# Refining a nanobody against a putative Xre family protein

The target is a putative Xre family protein from Nostocales, possibly just one domain of it: MNFTSMIEDNQQEQEKSPLRLLREEAGLTRPQVKQIIGVSERRQADWESGKAMPSAENIASLCRLYKVSLKTMFKSLGIDVSSIPNDE

The starting nanobody, numbered sequentially along its chain: QVQLQESGGGLVQAGDSLRLSCAASGRISSILYAGWFRQAPGKEREFVAASFVENRYADSVKGRFTISRNNAKNTVYLQMNSLKPEDTAVYYCVALILPPGVPPLAEGWKAYWGQGTQVTVSS

Predicted starting complex, target first:
């Protein structure tokens, strides 16, 4: 699947989540994430659609894999991080 | 309906600068994520820059490209300095946009992509 096919699909409004975009920033497909951290594509889809929340351990694994901070990851999951102190 | 429109692409020489713009129009309450991806002929799409919680950049563009946005104008910018032939690609903007009256939950954000703007950098 190439970017052009993805754009043609997106000419009709498509649902995407911030979490899916973080995966796409990393250049990873759901099968690749499954191969690396052992989480099924269905569970990944449920996380990206907001139907389920990853466990704390899976959140840490995603942060390491996508190379994003915990605050960025929490925001991508729909959690308000505006009042959460920054790490020092 | 929401539409993203890129502009500012063109043909330039190595070392030149360009500023890309991406204007969002339509029913918009807020923009959560705004970003730029690019695709060269025969290559896979790659991430360039994003504005989300903090600004993020692909390693190949760090120090040369800067993402910014003007939320009042619903516009996202990519300032591209010290351009190289390797930067030649179609640049696409992407945004996660919350329609008016929709709660800011994960399922409420809608992703939109622009049609792309060509950037060609000759040596």
């Amino acid at each position: 699947m190439n970017f052009t096919s993805m754009i043609e699909d997106n000419q009709q409004e498509q649902e995407k989540s911030p979490l899916r975009l973080l995966r796409e920033e990393a250049g990873l497909t759901r099968p690749q994430v499954k191969q690396i951290i052992g989480v099924s594509e269905r569970r990944q889809a449920d996380w990206e659609s907001g139907k389920a929340m990853p466990s704390a351990e899976n959140i840490a694994s995603l942060c390491r894999l996508y190379k994003v901070s915990l605050k960025t990851m929490f925001k991508s999951l729909g959690i308000d991080v505006s009042s959460i102190p920054n790490d020092e | 309906q929401v539409q993203l429109q890129e502009s500012g692409g063109g043909l330039v020489q190595a070392g030149d600068s360009l500023r890309l713009s991406c204007a969002a129009s339509g029913r918009i309450s807020s923009i959560l994520y705004a970003g730029w991806f690019r695709q060269a002929p025969g290559k896979e799409r790659e991430f360039v820059a994003a504005s989300f919680v903090e600004n993020r950049y692909a390693d190949s563009v760090k120090g040369r490209f800067t993402i910014s946005r003007n939320n009042a104008k619903n516009t996202v910018y990519l300032q591209m300095n010290s351009l190289k032939p390797e930067d030649t690609a179609v640049y696409y903007c992407v945004a996660l946009i919350l329609p008016p009256g929709v709660p800011p939950l994960a399922e409420g954000w809608k992703a939109y992509w622009g049609q792309g703007t060509q950037v060609t950098v000759s040596s």

Every structure and binding effect described here is computed rather than measured.

## Step 1: Y33R/Y112F

Q: The binder's Y33, in CDR1, rests against target L21 and E25 and hydrogen-bonds to E25, while Y112 in CDR3 touches target E13. What do arginine at 33 and phenylalanine at 112 do?

A: Predicted affinity falls sharply, and no reliable pose emerges. Arginine could pair with glutamate but may miss the ring's packing, though either substitution could be responsible.

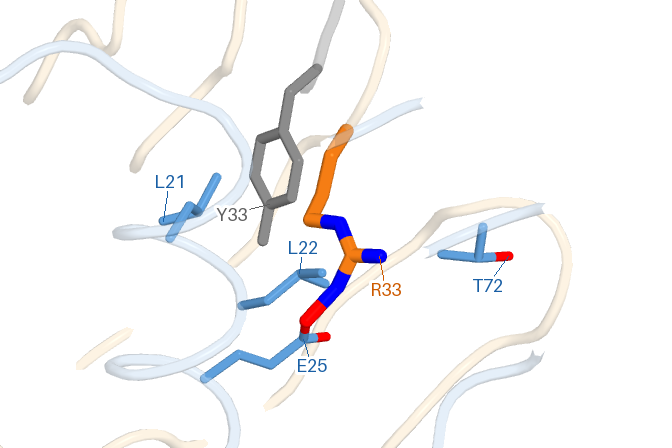
Y33R near target L21, L22, E25 and T72, with the old side chain gray, the new one orange and target residues blue. Here and below, any dashes link polar atoms that lie close in one sampled model; the description keeps to bonds found in a majority of the models.

## Step 2: Y33P

Q: What if Y33, with its contacts to target L21 and E25, becomes proline?

A: The design ranks far worse and has no trustworthy pose. Proline removes both ring and hydroxyl, and may also strain the backbone.

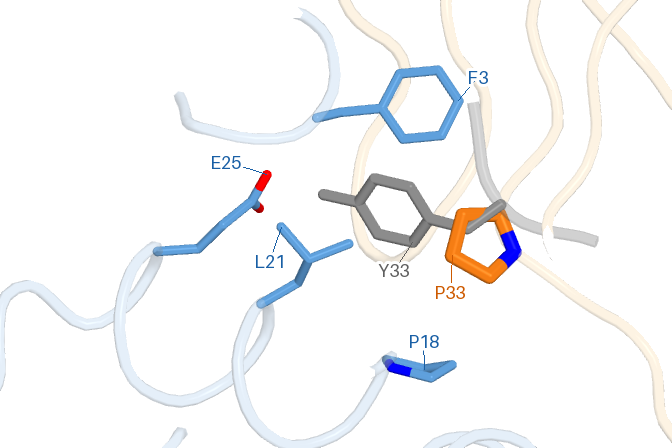
Y33P with target F3, P18, L21 and E25.

## Step 3: L32F/E107Y

Q: L32 in CDR1 leans on target P18, and E107 in CDR3 grazes target E15 and S49. How do two aromatic replacements fare?

A: They come out ahead in the prediction and form the new reference. F32 touches target P18 and K75, Y107 finds no stable partner, and the binder's F52 loses target P18 and L22. The ring's longer reach may help, but the substitutions are not separated here.

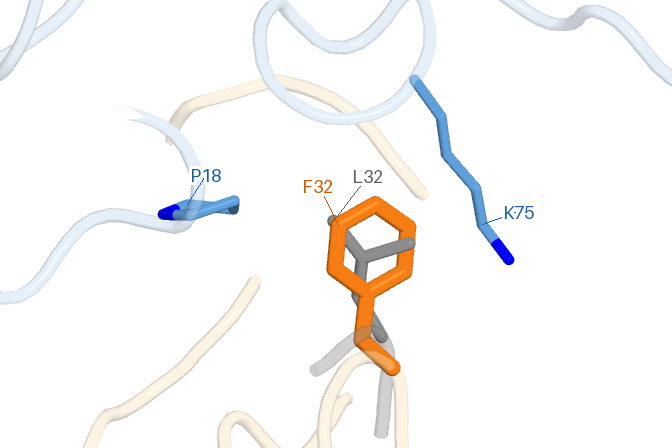
L32F with target P18 and K75.

## Step 4: L96W

Q: L96 in CDR3 sits against target P18 and L21. What does tryptophan do there?

A: Computed binding goes down steeply, with no dependable pose. The double ring is probably too bulky for this spot.

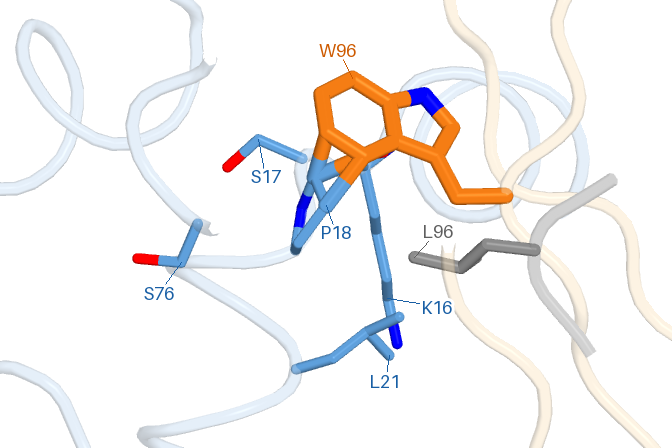
L96W with target K16, S17, P18, L21 and S76.

## Step 5: F32V

Q: F32 spans target P18 and K75. What happens with valine?

A: The ranking barely moves, so F32 stays. V32 only brushes target K75, and the pose shifts. The binder's F52 regains target P18 and Y92 reaches target M6, while R56 loses a hydrogen bond to the target K67 backbone. The gains may offset the losses.

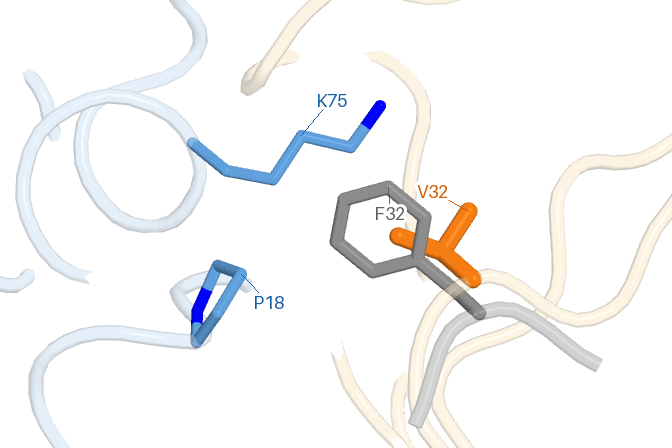
F32V with target P18 and K75.

## Step 6: V53E/Y112R

Q: V53 in CDR2 lies against target K71, T72 and K75, while Y112 now has no lasting contact. What comes of charging both?

A: Predicted affinity rises, and both join the reference. E53 keeps valine's contacts and adds a salt bridge to target K75, while R112 forms one with target E13. The binder's F52 recovers target P18, and R56 loses its bond to target K67. Complementary charge is a plausible reason, though neither substitution can claim it alone.

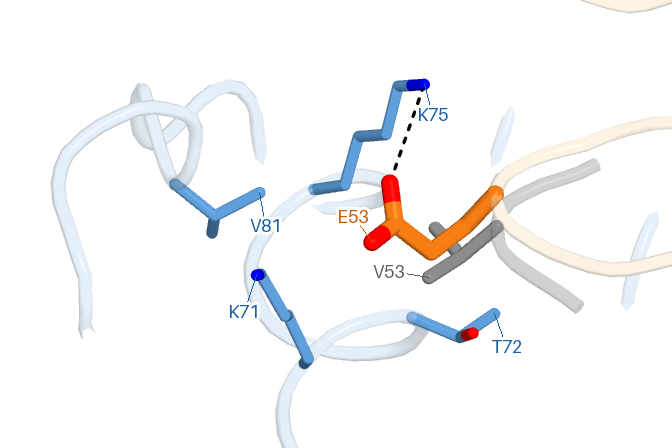
V53E with target K71, T72, K75 and V81.

## Step 7: A50H

Q: A50 in CDR2 hardly reaches target E25. Does histidine change things?

A: Computed binding stays about level, so A50 remains. H50 touches and hydrogen-bonds to target E25, but the binder's L105 loses target I79 and R112 loses its salt bridge, perhaps cancelling the gain.

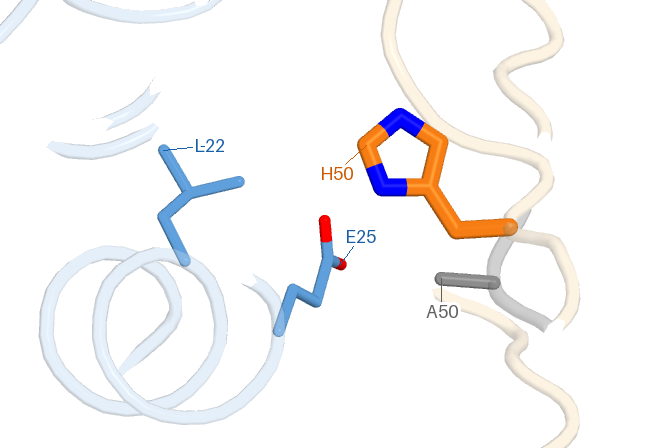
A50H with target L22 and E25.

## Step 8: F52N/K110R

Q: F52 in CDR2 covers target P18, T72, K75 and S76, and K110 in CDR3 forms a salt bridge with target E13. How do asparagine and arginine compare?

A: The pair lands far behind in the prediction. N52 just grazes target T72, and R110 holds nothing steadily. The pose shifts, pulling the binder's L105 off target G78 and I79 and breaking A111's backbone bond to target Q14. Losing the broad ring is a likely cause, but K110R may contribute.

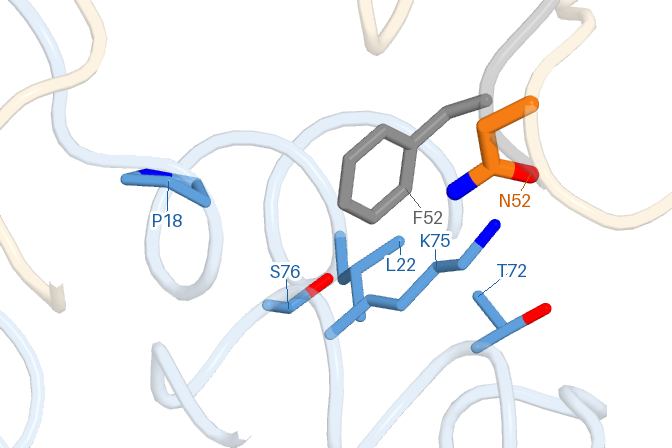
F52N with target P18, L22, T72, K75 and S76.

## Step 9: L96M/Y107S

Q: L96 contacts target P18 and L21, while Y107 skims target S49. What do methionine and serine do?

A: The design ranks about the same, and the reference stands. M96 meets target S17 and P18, S107 has no stable contact, and the binder's L105, K110 and R112 each lose some packing. Flexible methionine seems to fit where tryptophan does not.

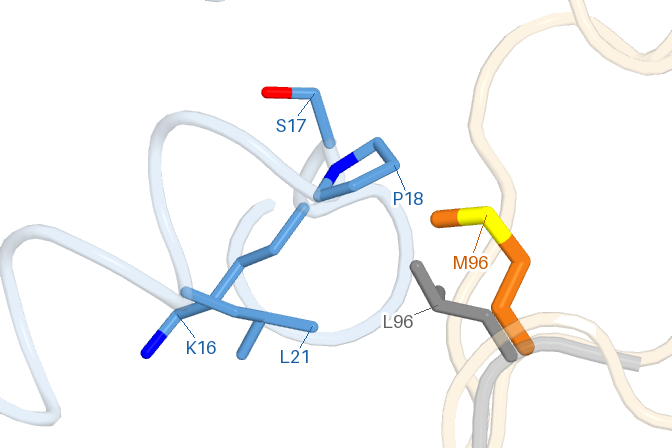
L96M with target K16, S17, P18 and L21.

## Step 10: L105V/R112K

Q: L105 in CDR3 lies on target G78 and I79, and R112 pairs with target E13. What about valine and lysine?

A: Predicted affinity is essentially unchanged, and neither is kept. V105 barely reaches target G78 and K112 has no regular partner, suggesting that the old contacts add little.

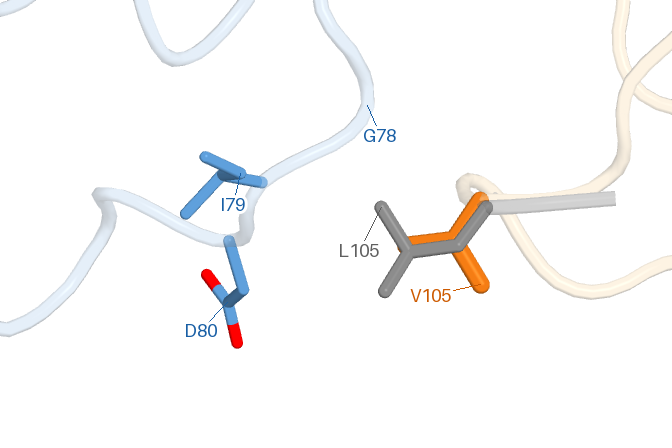
L105V with target G78, I79 and D80.

## Step 11: F32L/Y33F

Q: F32 touches target P18 and K75, and Y33 touches target L21 and hydrogen-bonds to E25. What follows with leucine and phenylalanine?

A: This is expected to hurt badly, and the pose becomes uncertain. Since the starting design binds in the model with L32, suspicion falls on the missing Y33 hydroxyl, though Y33F is not tested alone.

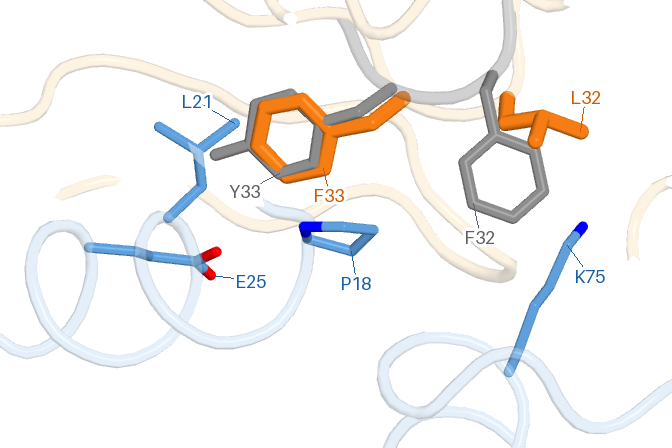
Y33F and F32L with target P18, L21, E25 and K75.

## Step 12: A111F

Q: A111 in CDR3 touches target K16 and makes a backbone-to-backbone hydrogen bond with target Q14. How does phenylalanine fare?

A: Computed binding goes up, and F111 enters the reference. It packs against target K16, without the Q14 bond. The binder's L105 gains target D80 and Y107 hydrogen-bonds to the target L77 backbone, while R112 loses its packing on target E13. The ring may cover lysine's hydrocarbon stem better and help seat the loop.

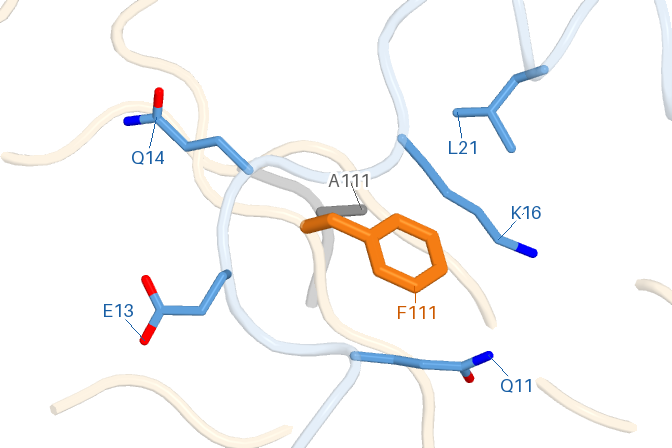
A111F with target Q11, E13, Q14, K16 and L21.

## Step 13: F111L

Q: F111 rests on target K16. What does leucine make of the same position?

A: It ranks worse, so F111 stays. L111 still touches target K16, and the contacts alone do not explain the drop. A flat ring may simply fit better.

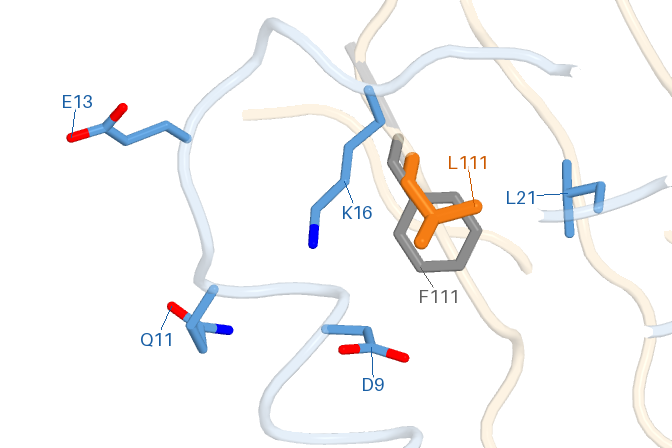
F111L with target D9, Q11, E13, K16 and L21.

## Step 14: L105Q

Q: L105 now lies along target G78, I79 and D80. What about polar glutamine?

A: The prediction is close to a tie, leaving L105 in place. Q105 only brushes target G78, while the binder's Y107 picks up target S49. Packing at 105 again looks dispensable.

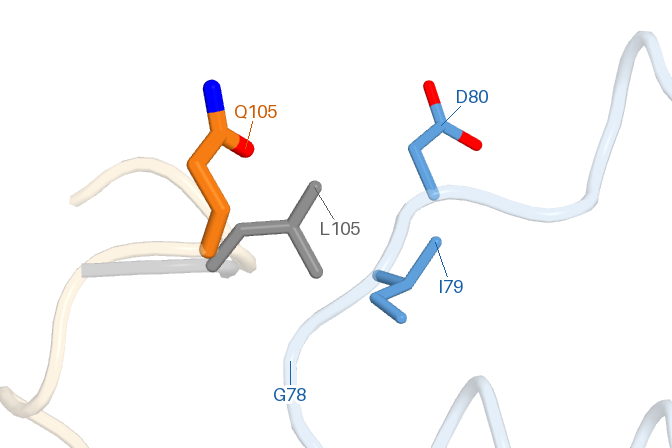
L105Q with target G78, I79 and D80.

## Step 15: L105F/Y107F

Q: L105 covers target G78 to D80, while Y107 touches target G50 and hydrogen-bonds to the target L77 backbone. What if both become phenylalanine?

A: Predicted affinity holds roughly steady, and the reference is unchanged. F105 keeps leucine's contacts, and F107 meets target S49 and G50 without the hydrogen bond, which therefore seems nonessential.

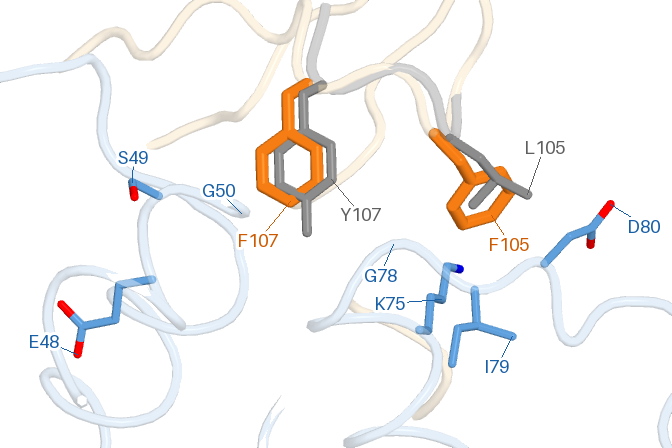
Y107F and L105F with target E48, S49, G50, K75, G78, I79 and D80.

## Step 16: A50D/E53R

Q: A50 sits just within reach of target E25, and E53 now forms salt bridges with target K71 and K75. What do aspartate at 50 and arginine at 53 do?

A: Computed binding goes down sharply, and no credible pose remains. Each would put a charge beside like charges on the target, so repulsion at either site could be the cause.

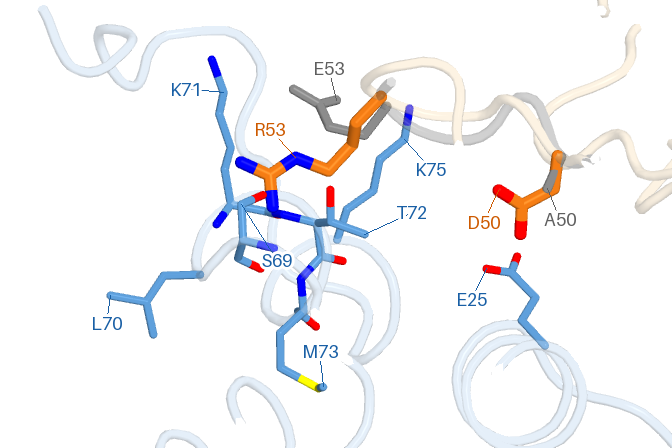
E53R and A50D laid onto the earlier design's pose, with target E25, S69, L70, K71, T72, M73 and K75.

## Step 17: F111N

Q: How does asparagine compare with F111, which lies against target K16?

A: It comes out behind in the prediction and is dropped. N111 touches target Q14 and K16 and hydrogen-bonds to the K16 backbone, but the binder's Y107 loses its bond to target L77. The new polar contact apparently cannot replace the ring.

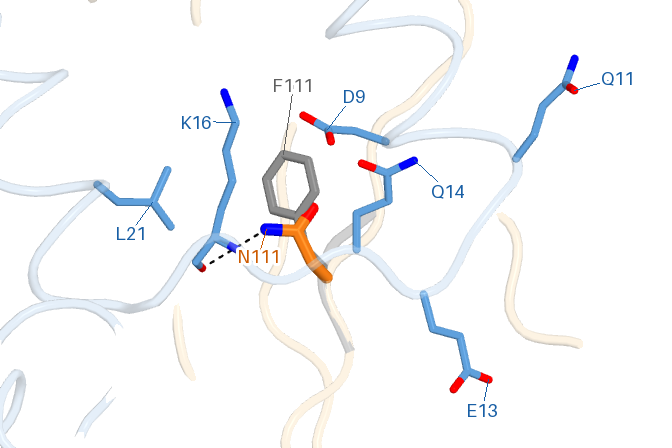
F111N with target D9, Q11, E13, Q14, K16 and L21.

## Step 18: F32L

Q: F32 still contacts target P18 and K75. What does leucine do on its own?

A: Predicted affinity falls, so F32 stays. L32 scarcely reaches either residue. The binder's F111 gains target L21, but L105 loses target D80 and Y107 its bond to target L77. The ring probably helps in this pose, although valine's tie in an earlier design shows that size is not the whole explanation.

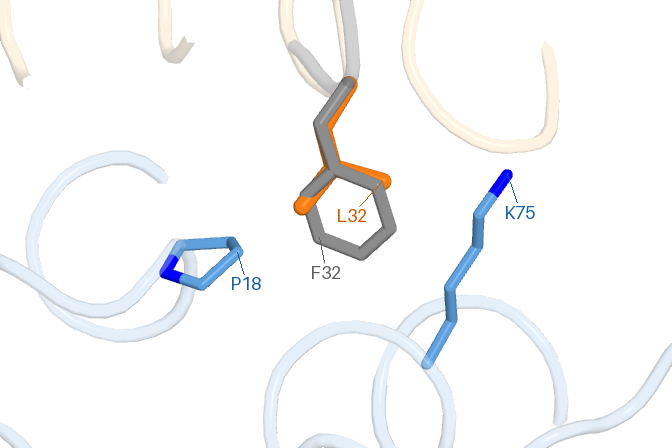
F32L with target P18 and K75.

## The final design

The best design is the reference from step 12, carrying L32F/V53E/E107Y/A111F/Y112R. It ranks far better than the start, and its interface is predicted with confidence.

Its sequence: QVQLQESGGGLVQAGDSLRLSCAASGRISSIFYAGWFRQAPGKEREFVAASFEENRYADSVKGRFTISRNNAKNTVYLQMNSLKPEDTAVYYCVALILPPGVPPLAYGWKFRWGQGTQVTVSS

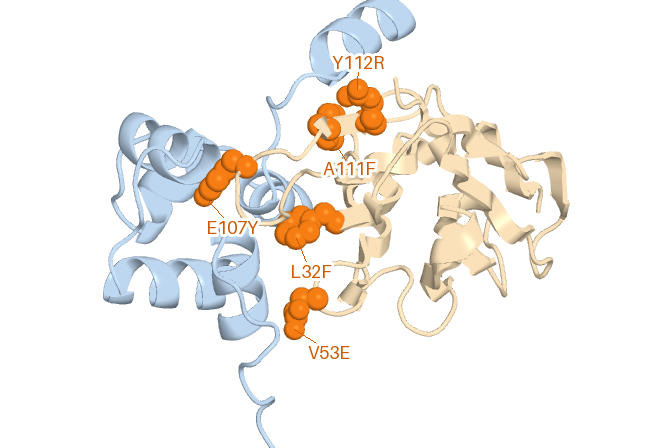
The whole final complex, with the target pale blue, the binder pale orange and side chains that differ from the start as orange spheres.

## What this target wants

The predictions favor a binder that covers target P18, L21 and E25 along with the stretch from K71 to S76. Tyrosine at binder position 33 looks central, packing on target L21 and hydrogen-bonding to E25, and every design without it loses a reliable pose. Phenylalanine is favored at 111, against target K16, and at 32 and 52, around target P18 and K75, though valine ties at 32 and the evidence for 52 comes from a paired change. Position 96 suits a medium hydrophobic side chain such as leucine or methionine.

Complementary charge also appears favored, with binder E53 facing target K71 and K75, and binder R56 facing target E25. Binder positions 105, 107 and 112 look tolerant.

The predictions argue against replacing Y33, putting tryptophan at 96, trading F111 for leucine or asparagine, and the combinations F52N/K110R and A50D/E53R. An extra hydrogen bond, as with H50 or N111, is not by itself expected to help.